Q: What is the target, and where is the site?

A: It is a deazaflavin-dependent oxidoreductase of the nitroreductase family, from Actinomycetota. The site centres on a largely hydrophobic helix near its N-terminus, with arginines at both ends.

Q: The target sequence is: MSLRRRAFVAVLAAHAAIYERSGGLIGHRLIGLPTLLLRTTGAKSGQPRVSALVYAKDGDRWLVVPSNGGARRASAWLHNVRANPRVVVQVGRRRQPAEATVVTRGEPDFDRLWKIADDNNRGQYGRYQQQTDRQIPVVVLTSVAD

The starting design, a 90-residue minibinder, is: DDYFARFAPGYYELFLELADFVGSPRLRRAARDFYAHARDFEPFYEDFFAGRPLSRRDERRYRRFERARERLNRIVHEGLDERERRRRRQ

Computed backbone of the complex, before any changes:
């Protein structure tokens, strides 16, 4: 990872730490947008990973988008989710086990889910998609019993 | 809109909210210093993100920003640690 990307990672990690260690009181909104903590298993390391992500709702499901700001490389957490779709979602103080489903362009429901997520983020994911040849998916987080 | 231009003010607001949450004027000052350096760097974000070379002056601006970020990070964790200790005593 380049020195230049280290600053990004550090700010994102600080956001996640603030959210987690304030018990969900600070960091659950970013620029007025609702934010969750996604707890994944590192695809290579097997170690716990935590990401603070803006989310939208589709009924009882959460929608998160691994846009990585339109960068050529995908978000690291997308790789983790593909390797192990069993995750933990934290909204505020509540942690819930969930299953992640990656939905790509051309699959059923993609256009509807993308529109919900993109509208929630004021069209920003659409702008990011224009900046990269990578097809940015939508990830659906569905609460599971236990 | 790029990541720094859109989210730098949002992260500034986050750190200010944290400063109030932990009761730390020092953290508030560190957040302001971080944001000032982030704004100085913003005009060069596109070159930075693309990996293109920065001038010596812009490299110095990046190094100042990085030092401010590192200092803020330490102060953030110290403030969270102290608040947690006080909460446990109550």
């Amino acid at each position: 990872m380049s020195l230049r990307r280290r600053a990004f990672v550090a700010v994102l990690a600080a956001h996640a730490a603030i959210y987690e260690r304030s018990g969900g009181l600070i960091g659950h909104r970013l620029i007025g947008l609702p934010t969750l903590l996604l707890r994944t298993t590192g695809a290579k390391s097997g170690q716990p990973r935590v990401s603070a992500l803006v989310y939208a709702k589709d009924g009882d499901r959460w929608l998160v988008v691994p846009s990585n700001g339109g960068a050529r490389r995908a978000s690291a957490w997308l790789h983790n989710v593909r390797a192990n779709p069993r995750v933990v979602v934290q909204v505020g103080r509540r942690r819930q086990p969930a299953e992640a489903t990656v939905v790509t362009r051309g699959e059923p429901d993609f256009d509807r889910l993308w529109k919900i997520a993109d509208d929630n983020n004021r069209g920003q994911y659409g702008r990011y998609q224009q900046q990269t040849d990578r097809q940015i998916p939508v990830v659906v987080l569905t609460s599971v019993a236990d | 809109d790029d990541y720094f231009a859109r989210f730098a003010p949002g992260y500034y607001e986050l750190f200010l909210e944290l400063a109030d949450f932990v009761g730390s004027p020092r953290l508030r000052r560190a957040a302001r210093d971080f944001y000032a350096h982030a704004r100085d760097f913003e005009p060069f974000y596109e070159d930075f993100f693309a990996g293109r070379p920065l001038s010596r002056r812009d490299e110095r601006r990046y190094r100042r920003f990085e030092r401010a970020r590192e200092r803020l990070n330490r102060i953030v964790h110290e403030g969270l640690d102290e608040r947690e200790r006080r909460r446990r005593r109550q």

How are variants judged?

A: Every structure and effect on binding comes from a computer model's assessment of the interface, not from measurement.

Q: The first variant makes binder edits R6L and F49L. In helix 1, R6 hydrogen-bonds to target N121 and Q124, near positive R122 and R127. In helix 2, F49 has no stable contact. What happens?

A: Predicted binding is reduced, and the binder cannot be placed reliably. Losing the hydrogen bonds may outweigh any relief from charge repulsion, though F49L could contribute.

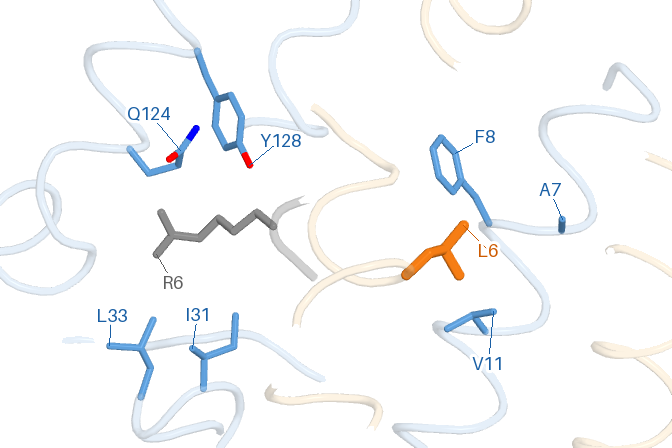
R6L is shown near target I31 and Q124, with the old side chain gray, the new one orange and target residues blue. The close-ups each come from a single predicted structure, whose polar contacts are dashed; the discussion ignores those that don't recur across predictions.

Q: What about F48V, where helix 2 rests against target R4?

A: Predicted binding is essentially unchanged, so the starting design remains the current lead. Valine touches target R4 and F8. Binder L54, E59 and Y62 gain contacts with that arginine while binder Y3 loses target F8, perhaps an even trade.

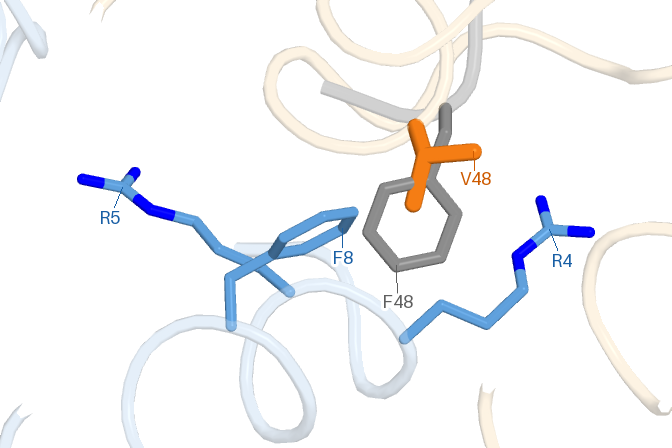
F48V is shown beside target R4, R5 and F8.

Q: F49M replaces that idle phenylalanine, and N73L a helix 3 asparagine grazing target A14. How does the pair fare?

A: It outperforms the start in silico and becomes the current lead. L73 packs against target A10, and binder Y11 gains a hydrogen bond to target H15, though some other contacts lapse. M49 has no stable partner, so leucine suiting the alanine-rich surface is the likelier, unproven, explanation.

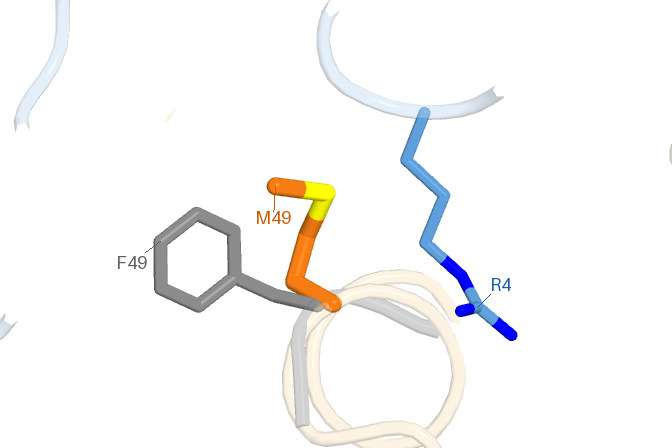
F49M is shown near target R4.

Q: And R6V with L80H? Binder R6 touches target I31 and hydrogen-bonds to N121, while L80, in helix 3, lies against target I18 and R21.

A: This variant underperforms in silico, with no dependable placement. Valine cannot make arginine's side-chain hydrogen bonds, and histidine is more polar than leucine. Either could matter.

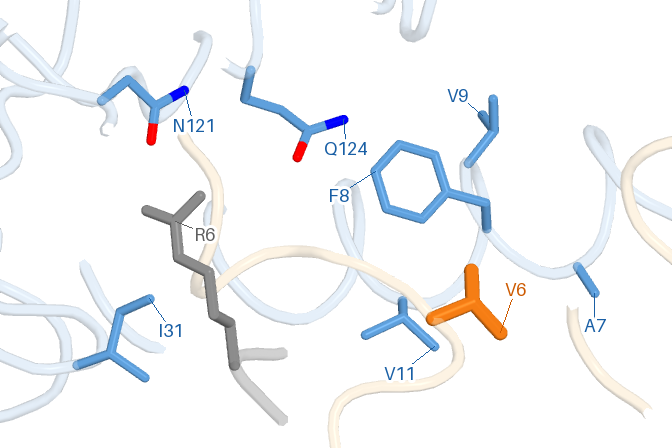
R6V is shown with target I31, N121 and Q124.

Q: How about D1G with F48I? The binder's terminal D1 brushes target R127, and F48 meets target R4 through packing and a backbone hydrogen bond.

A: Predicted binding stays about level, and neither edit is kept. G1 grazes target Y128 and Q131, while I48 still touches target R4, suggesting that a smaller hydrophobic residue suffices here.

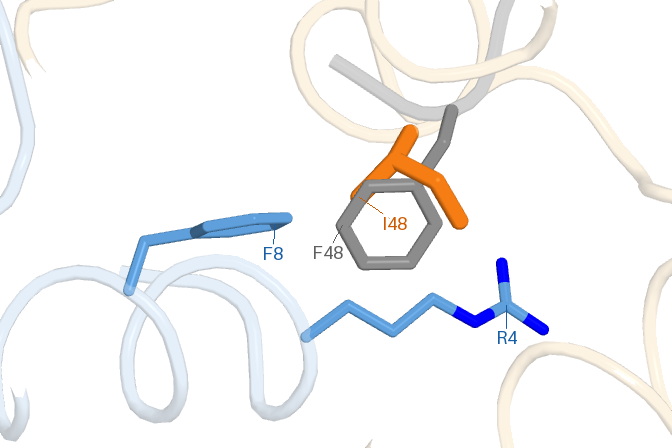
F48I is shown beside target R4 and F8.

Q: What do L18K and L80E do? Both leucines touch target I18, L18 from helix 1, and L80 also meets target R21.

A: They reduce predicted binding and leave the pose uncertain. Burying charges against isoleucine is probably costly, even with an arginine nearby for the glutamate.

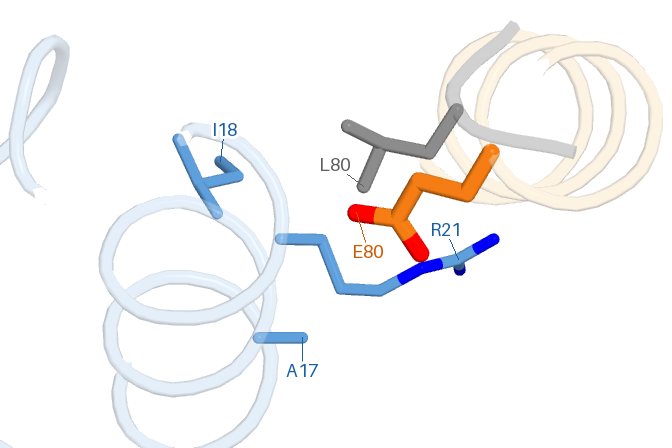
L80E is shown with target A17, I18 and R21.

Q: And L80F alone, at that same contact with target I18 and R21?

A: It underperforms the current lead in silico, without a trustworthy pose. Phenylalanine is also hydrophobic, so leucine's size or shape seems to matter.

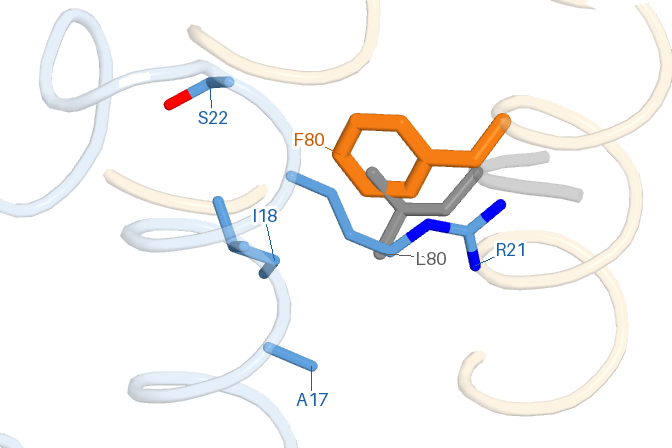
L80F is shown among target A17, I18, R21 and S22.

Q: What if L80Q replaces that leucine, alongside L14F, where helix 1 touches target H15 and I26?

A: Predicted binding is reduced, and no clear arrangement emerges. The ring may crowd its neighbours, or glutamine may cover target I18 poorly.

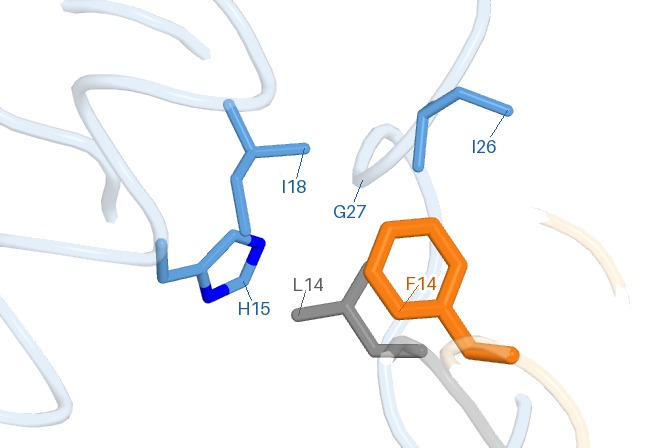
L14F is shown with target H15, I18 and I26.

Q: What about combining D1G, at the light contact with target R127, and L80F, beside target I18 and R21?

A: Predicted binding is greatly reduced, with no reliable pose. L80F is already unfavorable alone, but the contacts do not explain the larger drop.

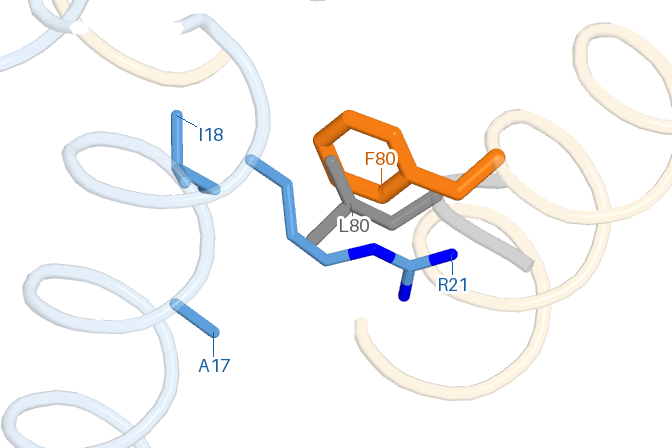
L80F is shown near target A17, I18 and R21.

Q: R69S shortens a helix 3 residue lying against target A7 and V11. What follows?

A: Predicted binding is greatly improved, making this the current lead. Serine keeps the target A7 contact, while binder F15, F34 and Y45 now reach target A14, V11 and F8, respectively. A few contacts disappear, but removing a long, charged side chain plausibly lets the hydrophobic helix settle against these aromatics.

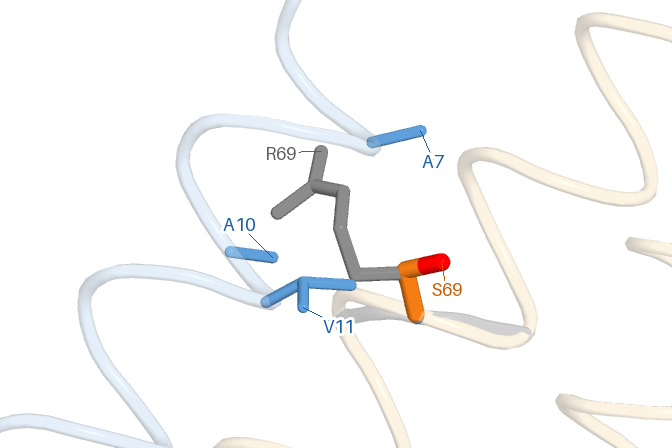
R69S is shown facing target A7, A10 and V11.

Q: How do Y11L and M49W fare? Y11, in helix 1, touches target V11, H15 and L30. M49 now meets target R5 and G69.

A: They underperform badly in silico, and the binder's position is unresolved. Leucine may cover less surface than tyrosine, and tryptophan may be too bulky beside the target loops.

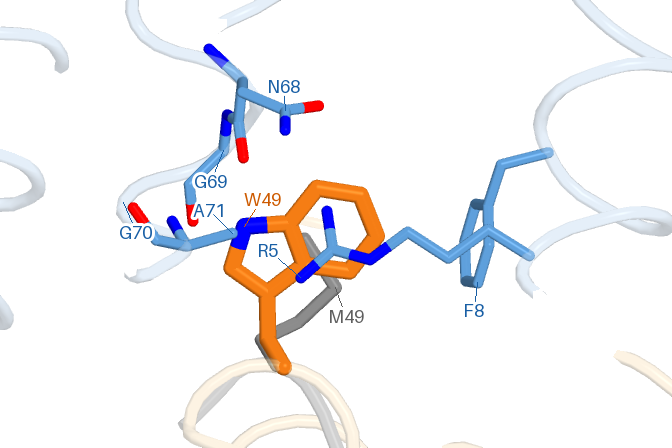
M49W is shown with target R5, F8 and G69.

Q: And D2E with H77D? Binder D2, in the opening loop, skims target Q124, and H77, in helix 3, hydrogen-bonds to target R21.

A: Predicted binding is reduced despite new salt bridges, from E2 to target R127 and from D77 to target R21. Packing against target R6, A7 and I26 thins, which may outweigh those charge pairs.

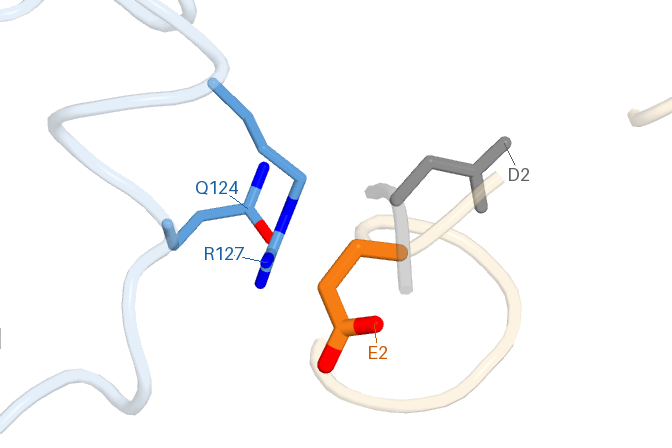
D2E is shown near target Q124 and R127.

Q: F65N and L73I both alter helix 3. F65 covers target A7 and F8, and L73 spans target A10, A13 and A14. What is the result?

A: Predicted binding is sharply reduced. N65 has no lasting contact, I73 keeps only target A10, and binder Y45 and F48 lose target F8. Poorer hydrophobic coverage is the likely cause, with each edit's share unknown.

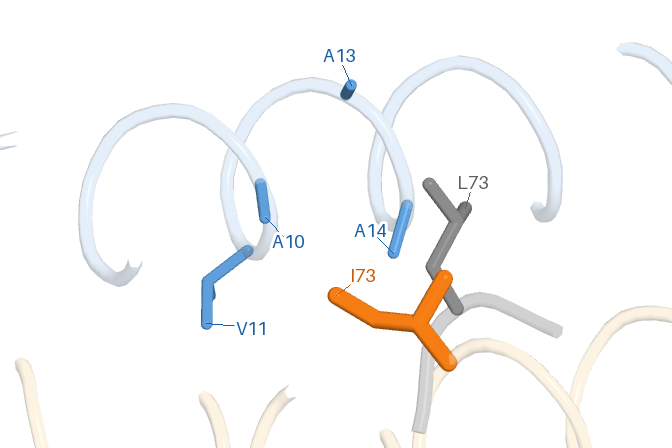
L73I is shown beside target A10, A13 and A14.

Q: What about F48Q with D81L? F48 now touches target L3, R5 and F8, while D81, in helix 3, forms a salt bridge with target R21.

A: The variant underperforms by a wide margin in silico. Q48 hydrogen-bonds to target R4 instead, L81 hardly reaches target R21, and binder H77 loses its hydrogen bond there. Both ends of the interface appear to suffer.

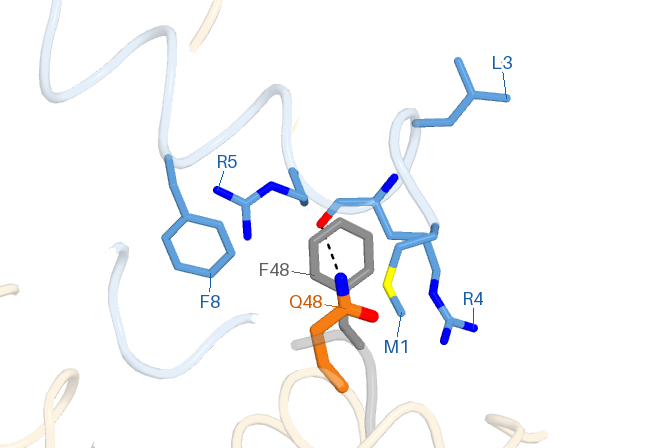
F48Q is shown among target L3, R4, R5 and F8.

Q: How about H77N, at that hydrogen bond to target R21?

A: Predicted binding is about the same, so the current lead stays. Asparagine preserves the hydrogen bond, which may be enough, although binder E66 loses its salt bridge to target R6.

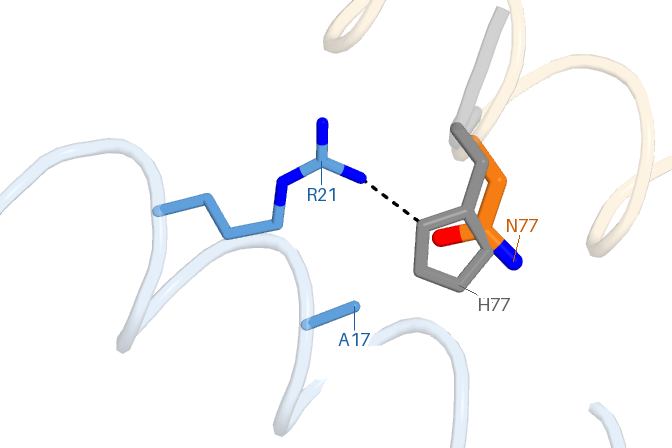
H77N is shown with target A17 and R21.

Q: And G51F with F65M? G51 is a binder loop residue without a regular partner, and F65 rests on target A7 and F8.

A: The pair underperforms in silico. F51 reaches target R72 and M65 keeps both partners, but binder R6 loses its bond to the target N121 backbone, and binder E70 stops packing against target R6. Losing glycine's flexibility or the ring at 65 might be responsible.

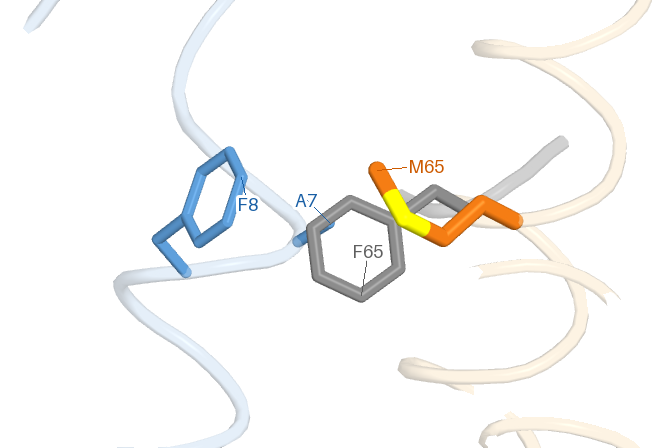
F65M is shown beside target A7 and F8.

Q: What do R6Q and L14K do? Binder R6 touches target I31 and hydrogen-bonds to N121 and Q124, while L14 sits against target H15, I18 and I26.

A: They strongly reduce predicted binding, leaving no credible pose. Lysine probably suits that hydrophobic patch poorly, and glutamine may lack arginine's reach.

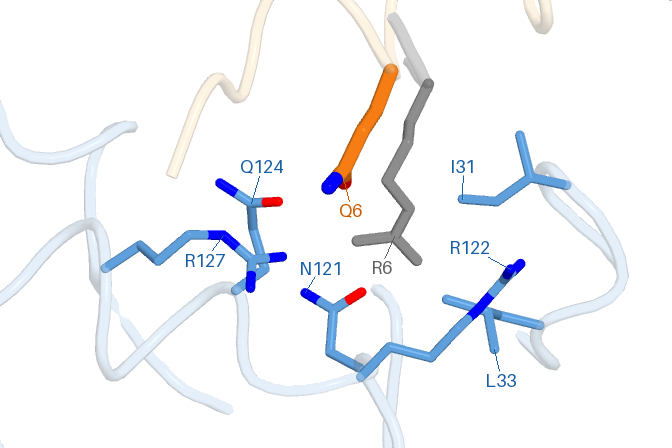
R6Q is shown with target I31, N121 and Q124.

Q: What if H77Y replaces the histidine bonded to target R21?

A: Predicted binding is reduced. Tyrosine lies against target A14 and A17 instead, and binder R6 and F7 lose target I31. The new packing apparently fails to repay those losses.

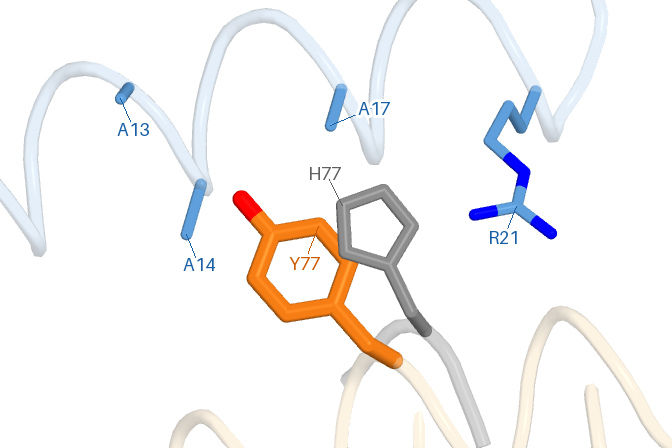
H77Y is shown near target A14, A17 and R21.

Q: And F48L with L80D? F48 contacts target L3, R5 and F8, and L80 leans on target R21.

A: This variant underperforms severely in silico and cannot be positioned with confidence. Every tested replacement of L80 accompanies a predicted loss, casting suspicion on aspartate, though F48L is not cleared.

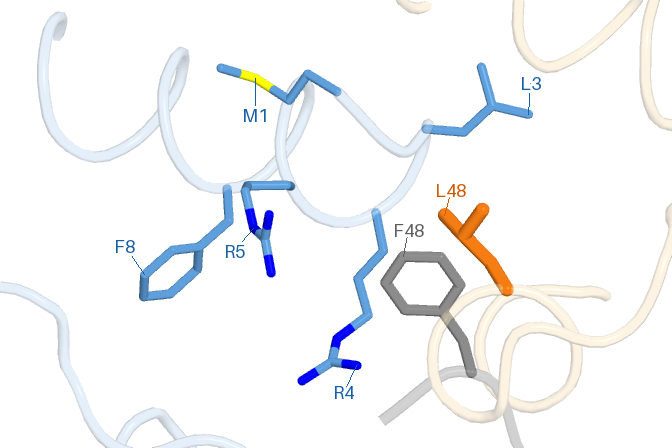
F48L is shown among target L3, R5 and F8.

Q: Which design is best overall?

A: The one carrying F49M, R69S and N73L, whose predicted binding is greatly improved over the start, with a confidently modelled interface. Its sequence is: DDYFARFAPGYYELFLELADFVGSPRLRRAARDFYAHARDFEPFYEDFMAGRPLSRRDERRYRRFERASERLLRIVHEGLDERERRRRRQ

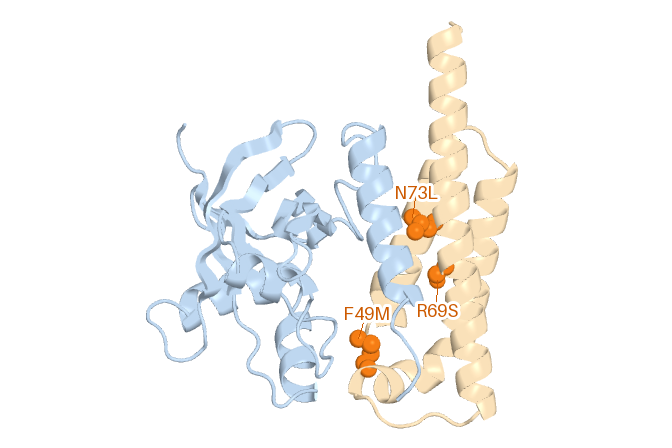
The whole complex is shown with the target pale blue, the binder pale orange, and binder M49, S69 and L73 as orange spheres.

Q: What does this target want from a binder?

A: The predictions favor a hydrophobic cradle for its helix: binder Y11, L14 and L18 along target V11, H15 and I18, binder Y45, F48 and F65 around target F8, and binder L73 over the alanines. A small residue at binder position 69 has the clearest support, since serine there is tested alone.

At the edges, they favor keeping binder R6 for hydrogen bonds to target N121 and Q124. Around target R21, they favor histidine or asparagine at binder position 77, leucine at 80, and acids at 81 and 84. Although paired edits blur individual effects, they argue against putting charges on the hydrophobic face, larger rings at 77 or 80, and salt bridges gained at the expense of packing.